# Mutations in a nanobody designed against a Pseudomonas HTH protein

The target is an HTH cro/C1-type domain-containing protein from Pseudomonas.

Target sequence: MKKKSTSKKHRPFNALREARNKLGLSQLELAIEFDVARTTIITAEKTSPRPWMTIACLGLGSLMFVDQGVKTLSGERFSSLRERLGLTPGSLGSKLGFAESTIMTWERTSPPAWAHPAMIGLTVLSLVG

Starting nanobody, numbered sequentially along the chain: DVQLVESGGGLVQAGGSLGLSCAASGTSFSYILMGWYRQAPGKQREMVATSFGGGSTVYADSAKGRFTISRDNAKNTVYLQMNSLKPEDTAVYYCNYLVLDDDGLFYLYWGQGTQVTVSS

Computed backbone of the complex, before any changes:
């Protein structure tokens, strides 16, 4: 019995899927780079991405171009990068999709691994945007 | 420290062409972004063209179709070819580089500028 192959999947636009495809990464590979669960990526591509995700893809592309990996930032380095961008914890939170208190907690402890490419992405956007 | 040196500016008639270059000297870094900005008298500095890692480029609307940015990664040099120049292109042109160190910190460097003057 021959299976019909002709259902046309109509995917709504998803900025994370587009950014990931431009990087040439699978959902698993992107999840590994960001140090998040694969289901975090899958869910974001089925619904809508959080602001940090597409920003971090831009920064990840920059790292890949120079053949460098994602590095975990200390809270102090994360704070220093925010200050170089001229952002308060509140305004950085708005750009990444987090509360001010979350940013301040990361500065006292450490941010997620994806914050490294996200801060690079914000810097690139500040120059071109 | 990285030092950026622009060259290629000068005086040119409207409709003419100029090529600018910007070379980085000093310690070798990972270069994420190389770009060109300009500042005309009495105006704010504005982006003209930017070359990203991976070969992507962005142009200001005023530059599209007339200006071409390119880079030579082996020489850590960025170029701006400017064609069909107009008097309103008269400005000091600055290059900038966004660089990444081994610790994951990044830094923005600017050149001192080169004058481009387009006479009518």
């Amino acid at each position: 019995m021959k299976k019909k192959s002709t259902s046309k999947k109509h995917r709504p636009f998803n900025a994370l899927r587009e950014a990931r495809n431009k990087l040439g990464l699978s959902q698993l590979e992107l999840a590994i780079e960001f140090d998040v669960a694969r289901t975090t990526i899958i869910t974001a591509e089925k619904t809508s991405p959080r602001p940090w995700m597409t920003i971090a893809c831009l920064g990840l592309g920059s790292l890949m171009f120079v053949d460098q990996g994602v590095k975990t930032l200390s809270g102090e380095r994360f704070s220093s990068l925010r200050e170089r961008l001229g952002l308060t914890p509140g305004s950085l939170g708005s750009k990444l999709g987090f509360a001010e208190s979350t940013i301040m907690t990361w500065e006292r402890t450490s941010p997620p691994a994806w914050a490294h490419p996200a801060m690079i992405g914000l810097t690139v956007l500040s120059l071109v945007g | 420290d990285v030092q950026l040196v622009e060259s290629g500016g000068g005086l040119v008639q409207a409709g003419g062409s100029l090529g600018l270059s910007c070379a980085a000297s000093g310690t070798s870094f990972s270069y994420i972004l190389m770009g060109w900005y300009r500042q005309a008298p009495g105006k704010q500095r504005e982006m003209v063209a930017t070359s990203f890692g991976g070969g992507s480029t962005v142009y200001a609307d005023s530059a599209k179709g007339r200006f071409t940015i390119s880079r030579d990664n082996a020489k850590n040099t960025v170029y701006l070819q400017m064609n069909s120049l107009k008097p309103e292109d008269t400005a000091v042109y600055y290059c900038n580089y966004l660089v990444l160190d081994d610790d994951g910190l990044f830094y923005l460097y600017w050149g001192q500028g080169t004058q481009v003057t387009v006479s009518s």

All structures and binding effects described here are predictions drawn from modelled interfaces, not measurements.

## Y107->D

For Y107->D in the binder's CDR3, the model expects binding to hold. Y107 only grazes target R84, whereas the aspartate forms a salt bridge with it. The charge pair brings no evident gain, perhaps because water competes for both partners, and the starting design remains the parent sequence.

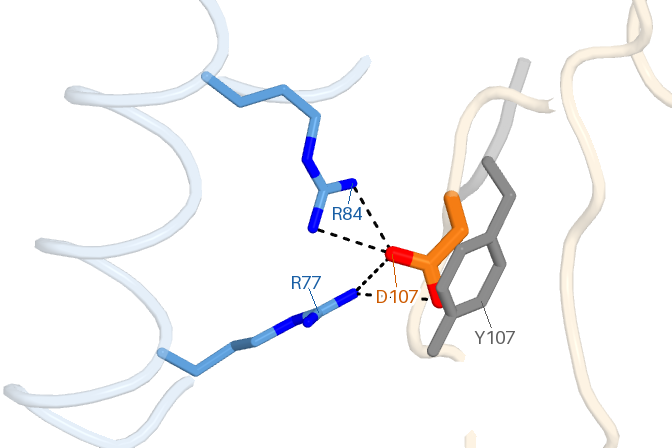
Y107->D beside target R77 and R84, with the old side chain in gray, the new one in orange and target residues in blue. In every panel, a dashed line is a polar contact in that particular model; the text follows the consensus of the predictions, so the two can differ.

## L100->K

L100->K, applied to CDR3, yields a far looser predicted binder and is dropped. The leucine rests against target Q68, but the lysine variant cannot be placed reliably. A positive charge may be poorly tolerated here, although there are no dependable contacts to confirm this.

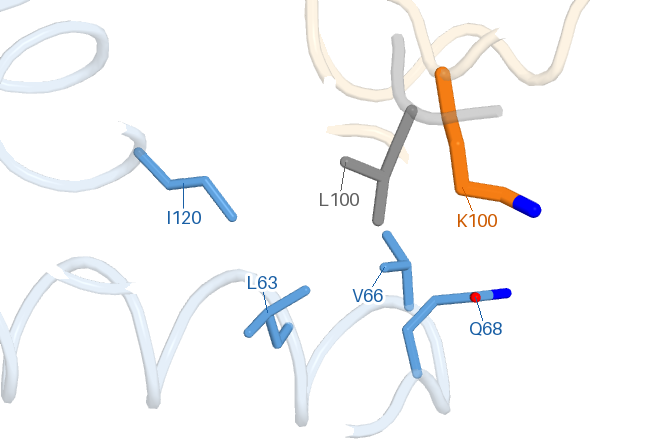
L100->K with target L63, V66, Q68 and I120.

## L98->E

With L98->E in CDR3, predicted binding suffers severely. The leucine lies against T123 and L127 on a target helix, and the glutamate variant has no trustworthy bound arrangement. Burying a carboxylate against this largely nonpolar surface is probably costly. The parent sequence keeps L98.

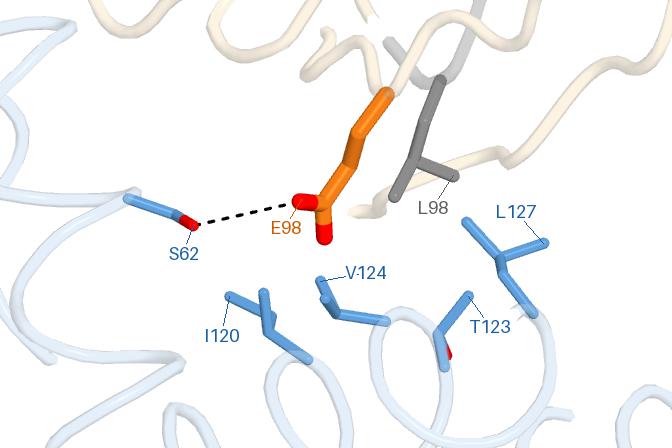
L98->E with target S62, I120, T123, V124 and L127.

## L105->D

The CDR3 mutation L105->D raises predicted affinity. The leucine contacts target R77 and L81, while the aspartate retains only R77. An acidic, polar side chain plausibly suits the neighboring arginine better, though no salt bridge appears in this model. D105 enters the parent sequence.

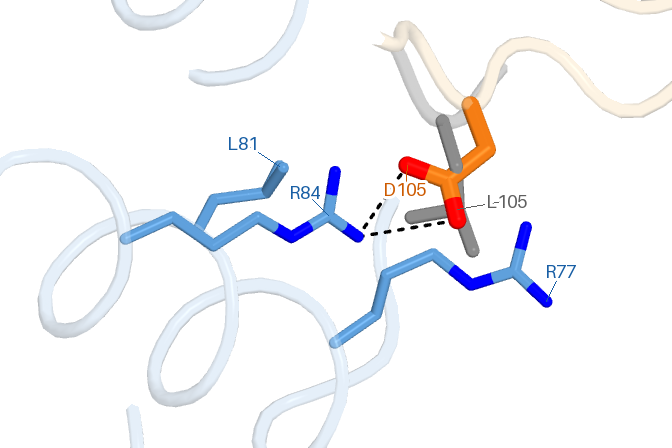
L105->D with target R77, L81 and R84.

## S30->T

S30->T in CDR1 seems not to matter for predicted binding. Both side chains touch target V66, and binder I32 loses its contact with target S62. The extra methyl group offers no apparent net benefit, so S30 stays.

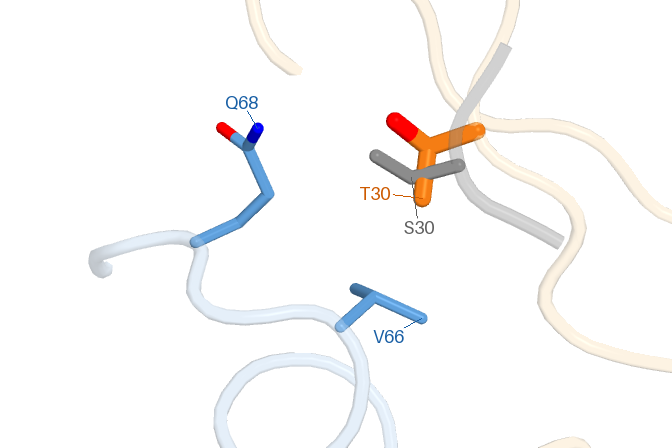
S30->T with target V66 and Q68.

## L98->Y

For L98->Y, the model expects binding to fall sharply. The tyrosine keeps the leucine's contacts with target T123 and L127, adds I120 and V124, and hydrogen-bonds to the I120 backbone. However, binder L100 loses target L63 and Q68, suggesting that the ring makes room for itself at its neighbor's expense. The mutation is discarded.

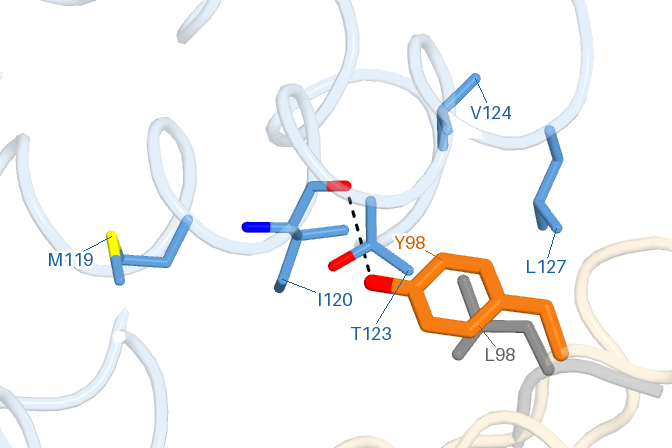
L98->Y with target M119, I120, T123, V124 and L127.

## L100->H

L100->H yields a binder predicted to be about equivalent to the parent sequence. Histidine preserves the leucine's packing against target L63 and Q68 and adds a hydrogen bond to target H116. Binder D102 also gains hydrogen bonds to target Q68 and K71. A largely neutral ring apparently fits where lysine does not, but the added bonds confer no net advantage and L100 is retained.

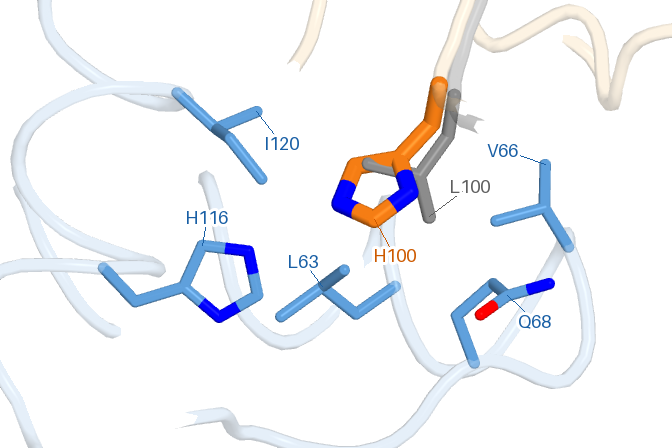
L100->H with target L63, V66, Q68, H116 and I120.

## F106->S

With F106->S in CDR3, modelled binding suffers. The phenylalanine covers target L81, M119, I120 and T123, while serine keeps only the backbone hydrogen bond to target R84. Binder L100 gains a contact with target I120, but this apparently does not make up for the lost hydrophobic packing. The serine is not adopted.

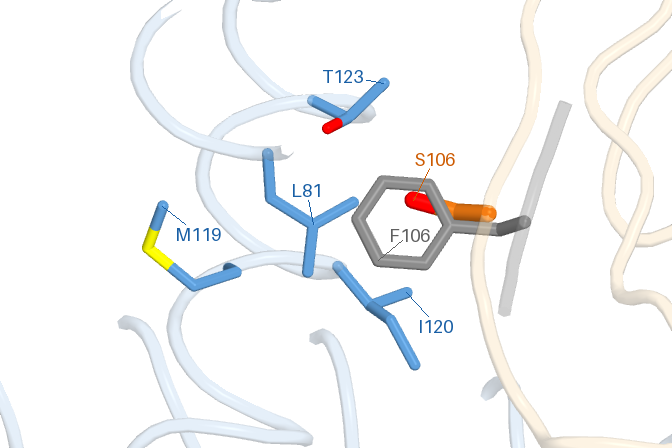
F106->S with target L81, M119, I120 and T123.

## D105->N

D105->N leaves predicted affinity essentially unchanged. Like aspartate, asparagine lies against target R77, and it adds a hydrogen bond there, while binder F106 loses target T123. A negative charge therefore seems dispensable if a similarly shaped polar group meets the arginine. The parent sequence keeps D105.

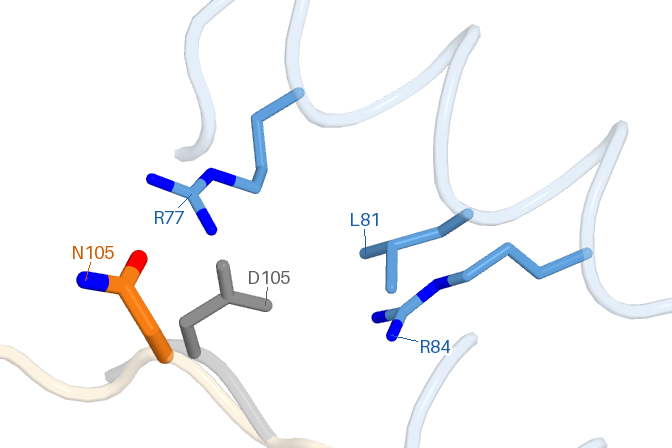
D105->N with target R77, L81 and R84.

## G104->Y

G104->Y in CDR3 seems to hurt predicted binding greatly. The glycine's backbone hydrogen bond to target H116 gives way to side-chain packing against target K71 and H116. The large ring may crowd this site or distort the loop, and it is not carried forward.

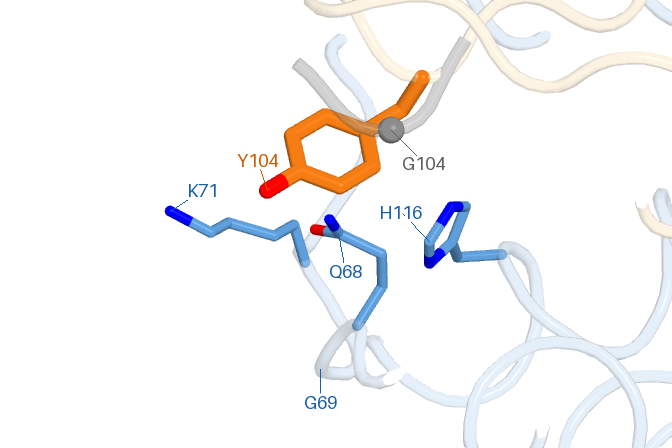
G104->Y with target Q68, G69, K71 and H116.

## D105->G

For D105->G, the model expects binding to fall. The aspartate sits against target R77, which glycine scarcely reaches. Since leucine also fares worse than aspartate and asparagine matches it, the position seems to favor a polar side chain that can engage the arginine. D105 stays.

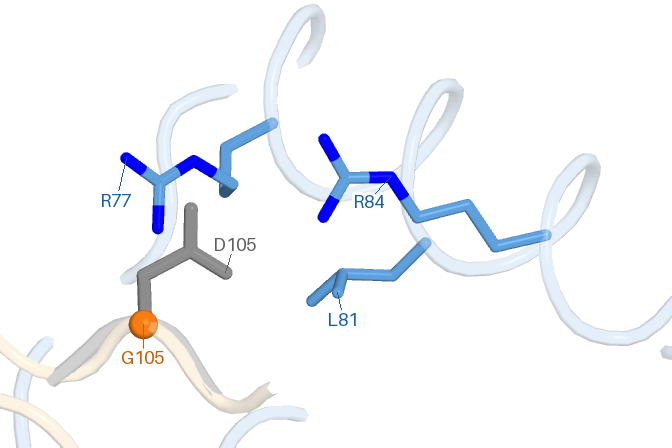
D105->G with target R77, L81 and R84.

## T50->H

T50->H, applied to CDR2, yields a binder with about the same computed affinity. Both residues contact target V128. Binder V58 now also reaches V128, and binder framework residue R71 meets target F65. These additions bring no evident benefit, so T50 is kept.

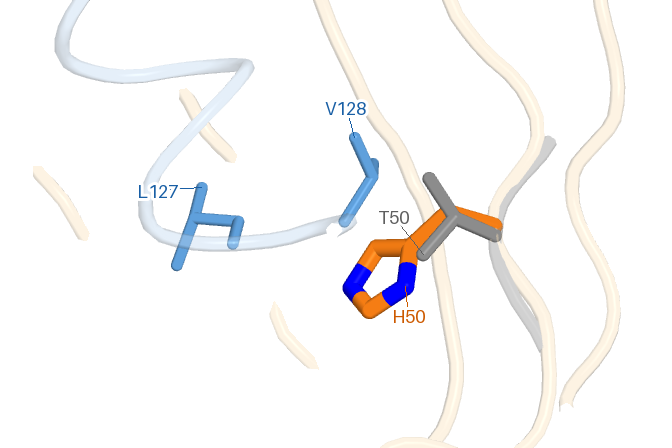
T50->H with target L127 and V128.

## G104->T

With G104->T, predicted binding is largely unaffected. Threonine trades the backbone hydrogen bond to target H116 for contacts with target K71 and L73. Binder R71 gains target F65, and binder L100 loses target L63. Neither glycine nor its hydrogen bond appears essential, which points to bulk as the tyrosine's likely problem. G104 remains in the parent sequence.

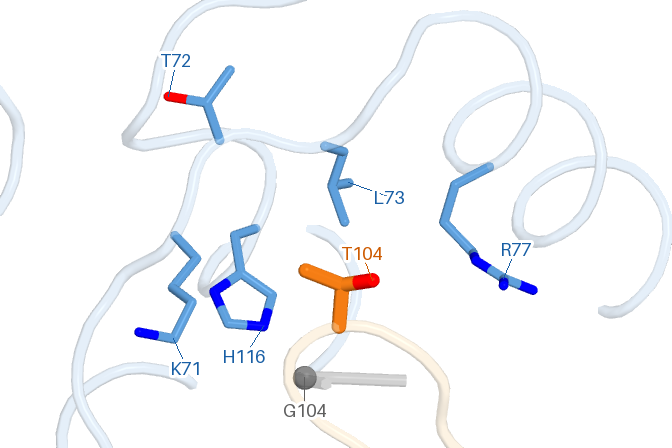
G104->T with target K71, T72, L73, R77 and H116.

## G53->M

The CDR2 mutation G53->M lowers predicted affinity and is dropped. Glycine only brushes target F65, whereas methionine lies against both F65 and V66. These added hydrophobic contacts do not explain the decline, which may instead reflect a backbone shape that favors glycine.

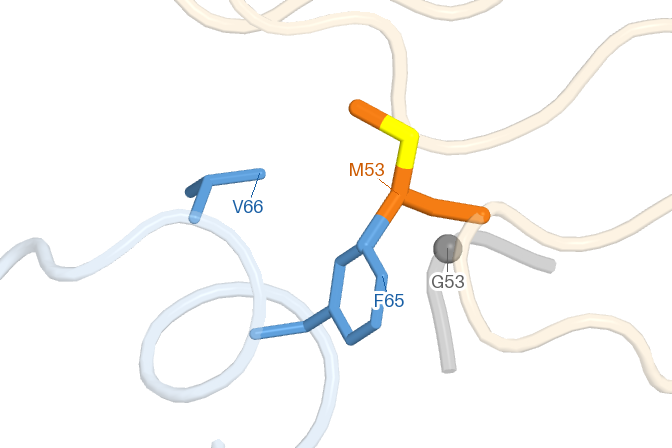
G53->M with target F65 and V66.

## L108->V

L108->V in CDR3 seems to help predicted binding. Leucine and valine both rest on target L127, so the contacts do not account for the gain. The shorter, beta-branched valine may steady the backbone while preserving the nonpolar contact. V108 joins D105 in the parent sequence.

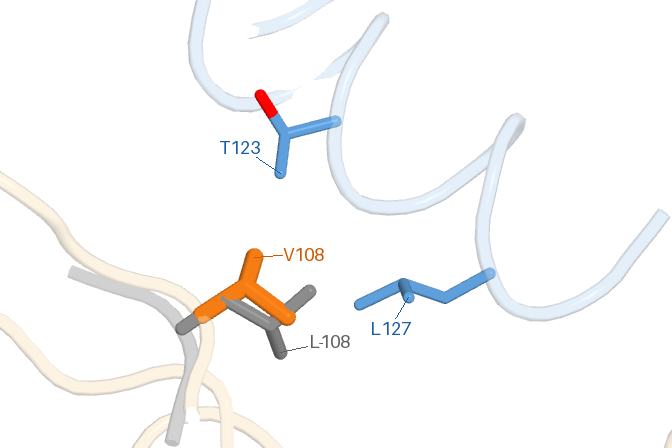
L108->V with target T123 and L127.

## Y31->G

For Y31->G in CDR1, the model expects binding to fall. Tyrosine makes only marginal contact with target V66, as glycine does with target F65. Binder L33 and L100 gain target V124 and I120, respectively, so the contacts leave the decline unexplained. Glycine may make the loop too flexible, and Y31 is retained.

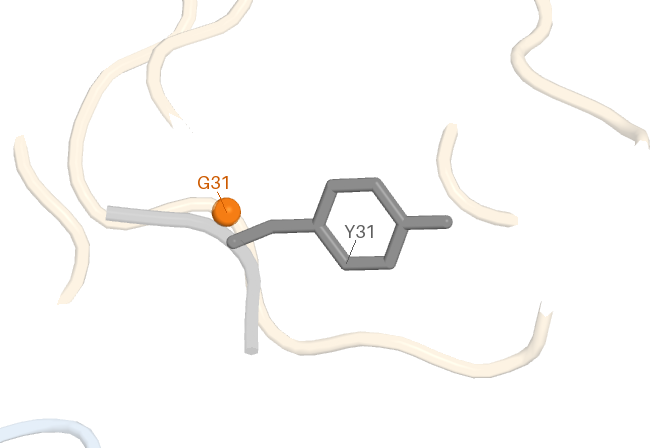
Y31->G, with no target residue near enough to be drawn.

## F106->P

F106->P yields a tighter predicted binder and is carried forward. Proline gives up target M119 but, unlike serine, preserves packing against L81, I120 and T123. The backbone hydrogen bond to target R84 persists. Binder L98 gains target V124, binder L100 exchanges target Q68 for I120, and binder G104 adds a backbone hydrogen bond to Q68. The compact ring may stiffen CDR3 in a favorable shape while still covering the hydrophobic patch.

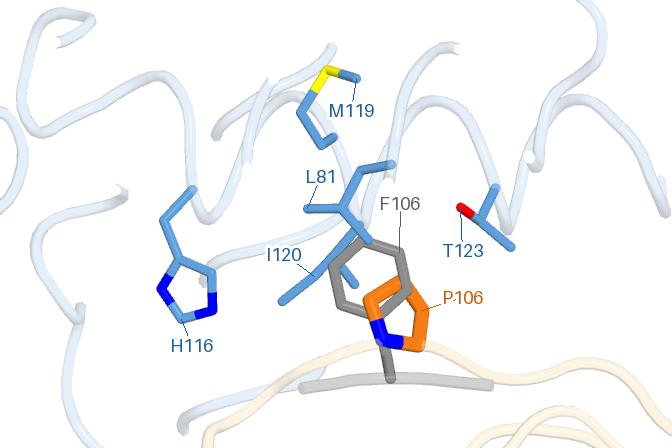
F106->P with target L81, H116, M119, I120 and T123.

## L105->D/F106->P/L108->V

The best design overall carries L105->D/F106->P/L108->V, all in CDR3. It is predicted to bind far better than the starting nanobody, and its interface is modelled with confidence. In this complex, binder D105 forms a salt bridge with target R77, and binder Y107 lies against target R84.

Final sequence: DVQLVESGGGLVQAGGSLGLSCAASGTSFSYILMGWYRQAPGKQREMVATSFGGGSTVYADSAKGRFTISRDNAKNTVYLQMNSLKPEDTAVYYCNYLVLDDDGDPYVYWGQGTQVTVSS

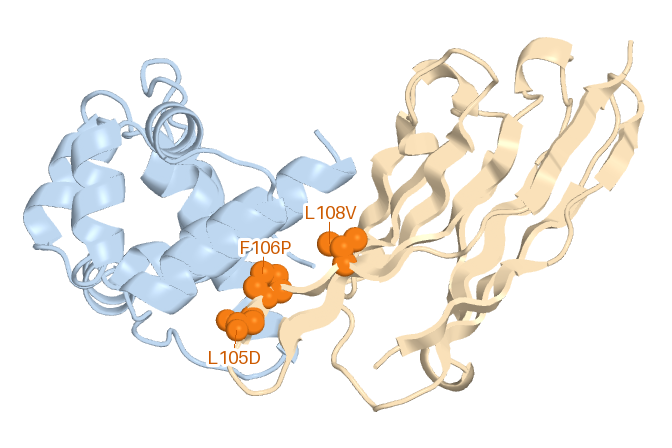
The whole final complex, with the target in pale blue, the binder in pale orange and the side chains of L105->D/F106->P/L108->V as orange spheres.

The predictions favor a binder that covers the target's helical surface at I120, T123, V124, L127 and V128 with mostly nonpolar side chains. Binder L98, L100, P106 and V108 supply much of this cover, supported by L33, Y37, T50 and F52. Among the residues tried, leucine is preferred at 98, leucine or histidine at 100, proline at 106 and valine at 108. Binder position 105 favors aspartate or asparagine facing target R77, and position 104 accepts a small residue such as glycine or threonine.

In the binder, the predictions disfavor glutamate at 98, lysine at 100, tyrosine at 98 or 104, methionine at 53, serine at 106 and glycine at 31 or 105. Added contacts alone are a poor guide, since the modelled gains all come from compact side chains that keep an existing contact and appear to suit its chemistry.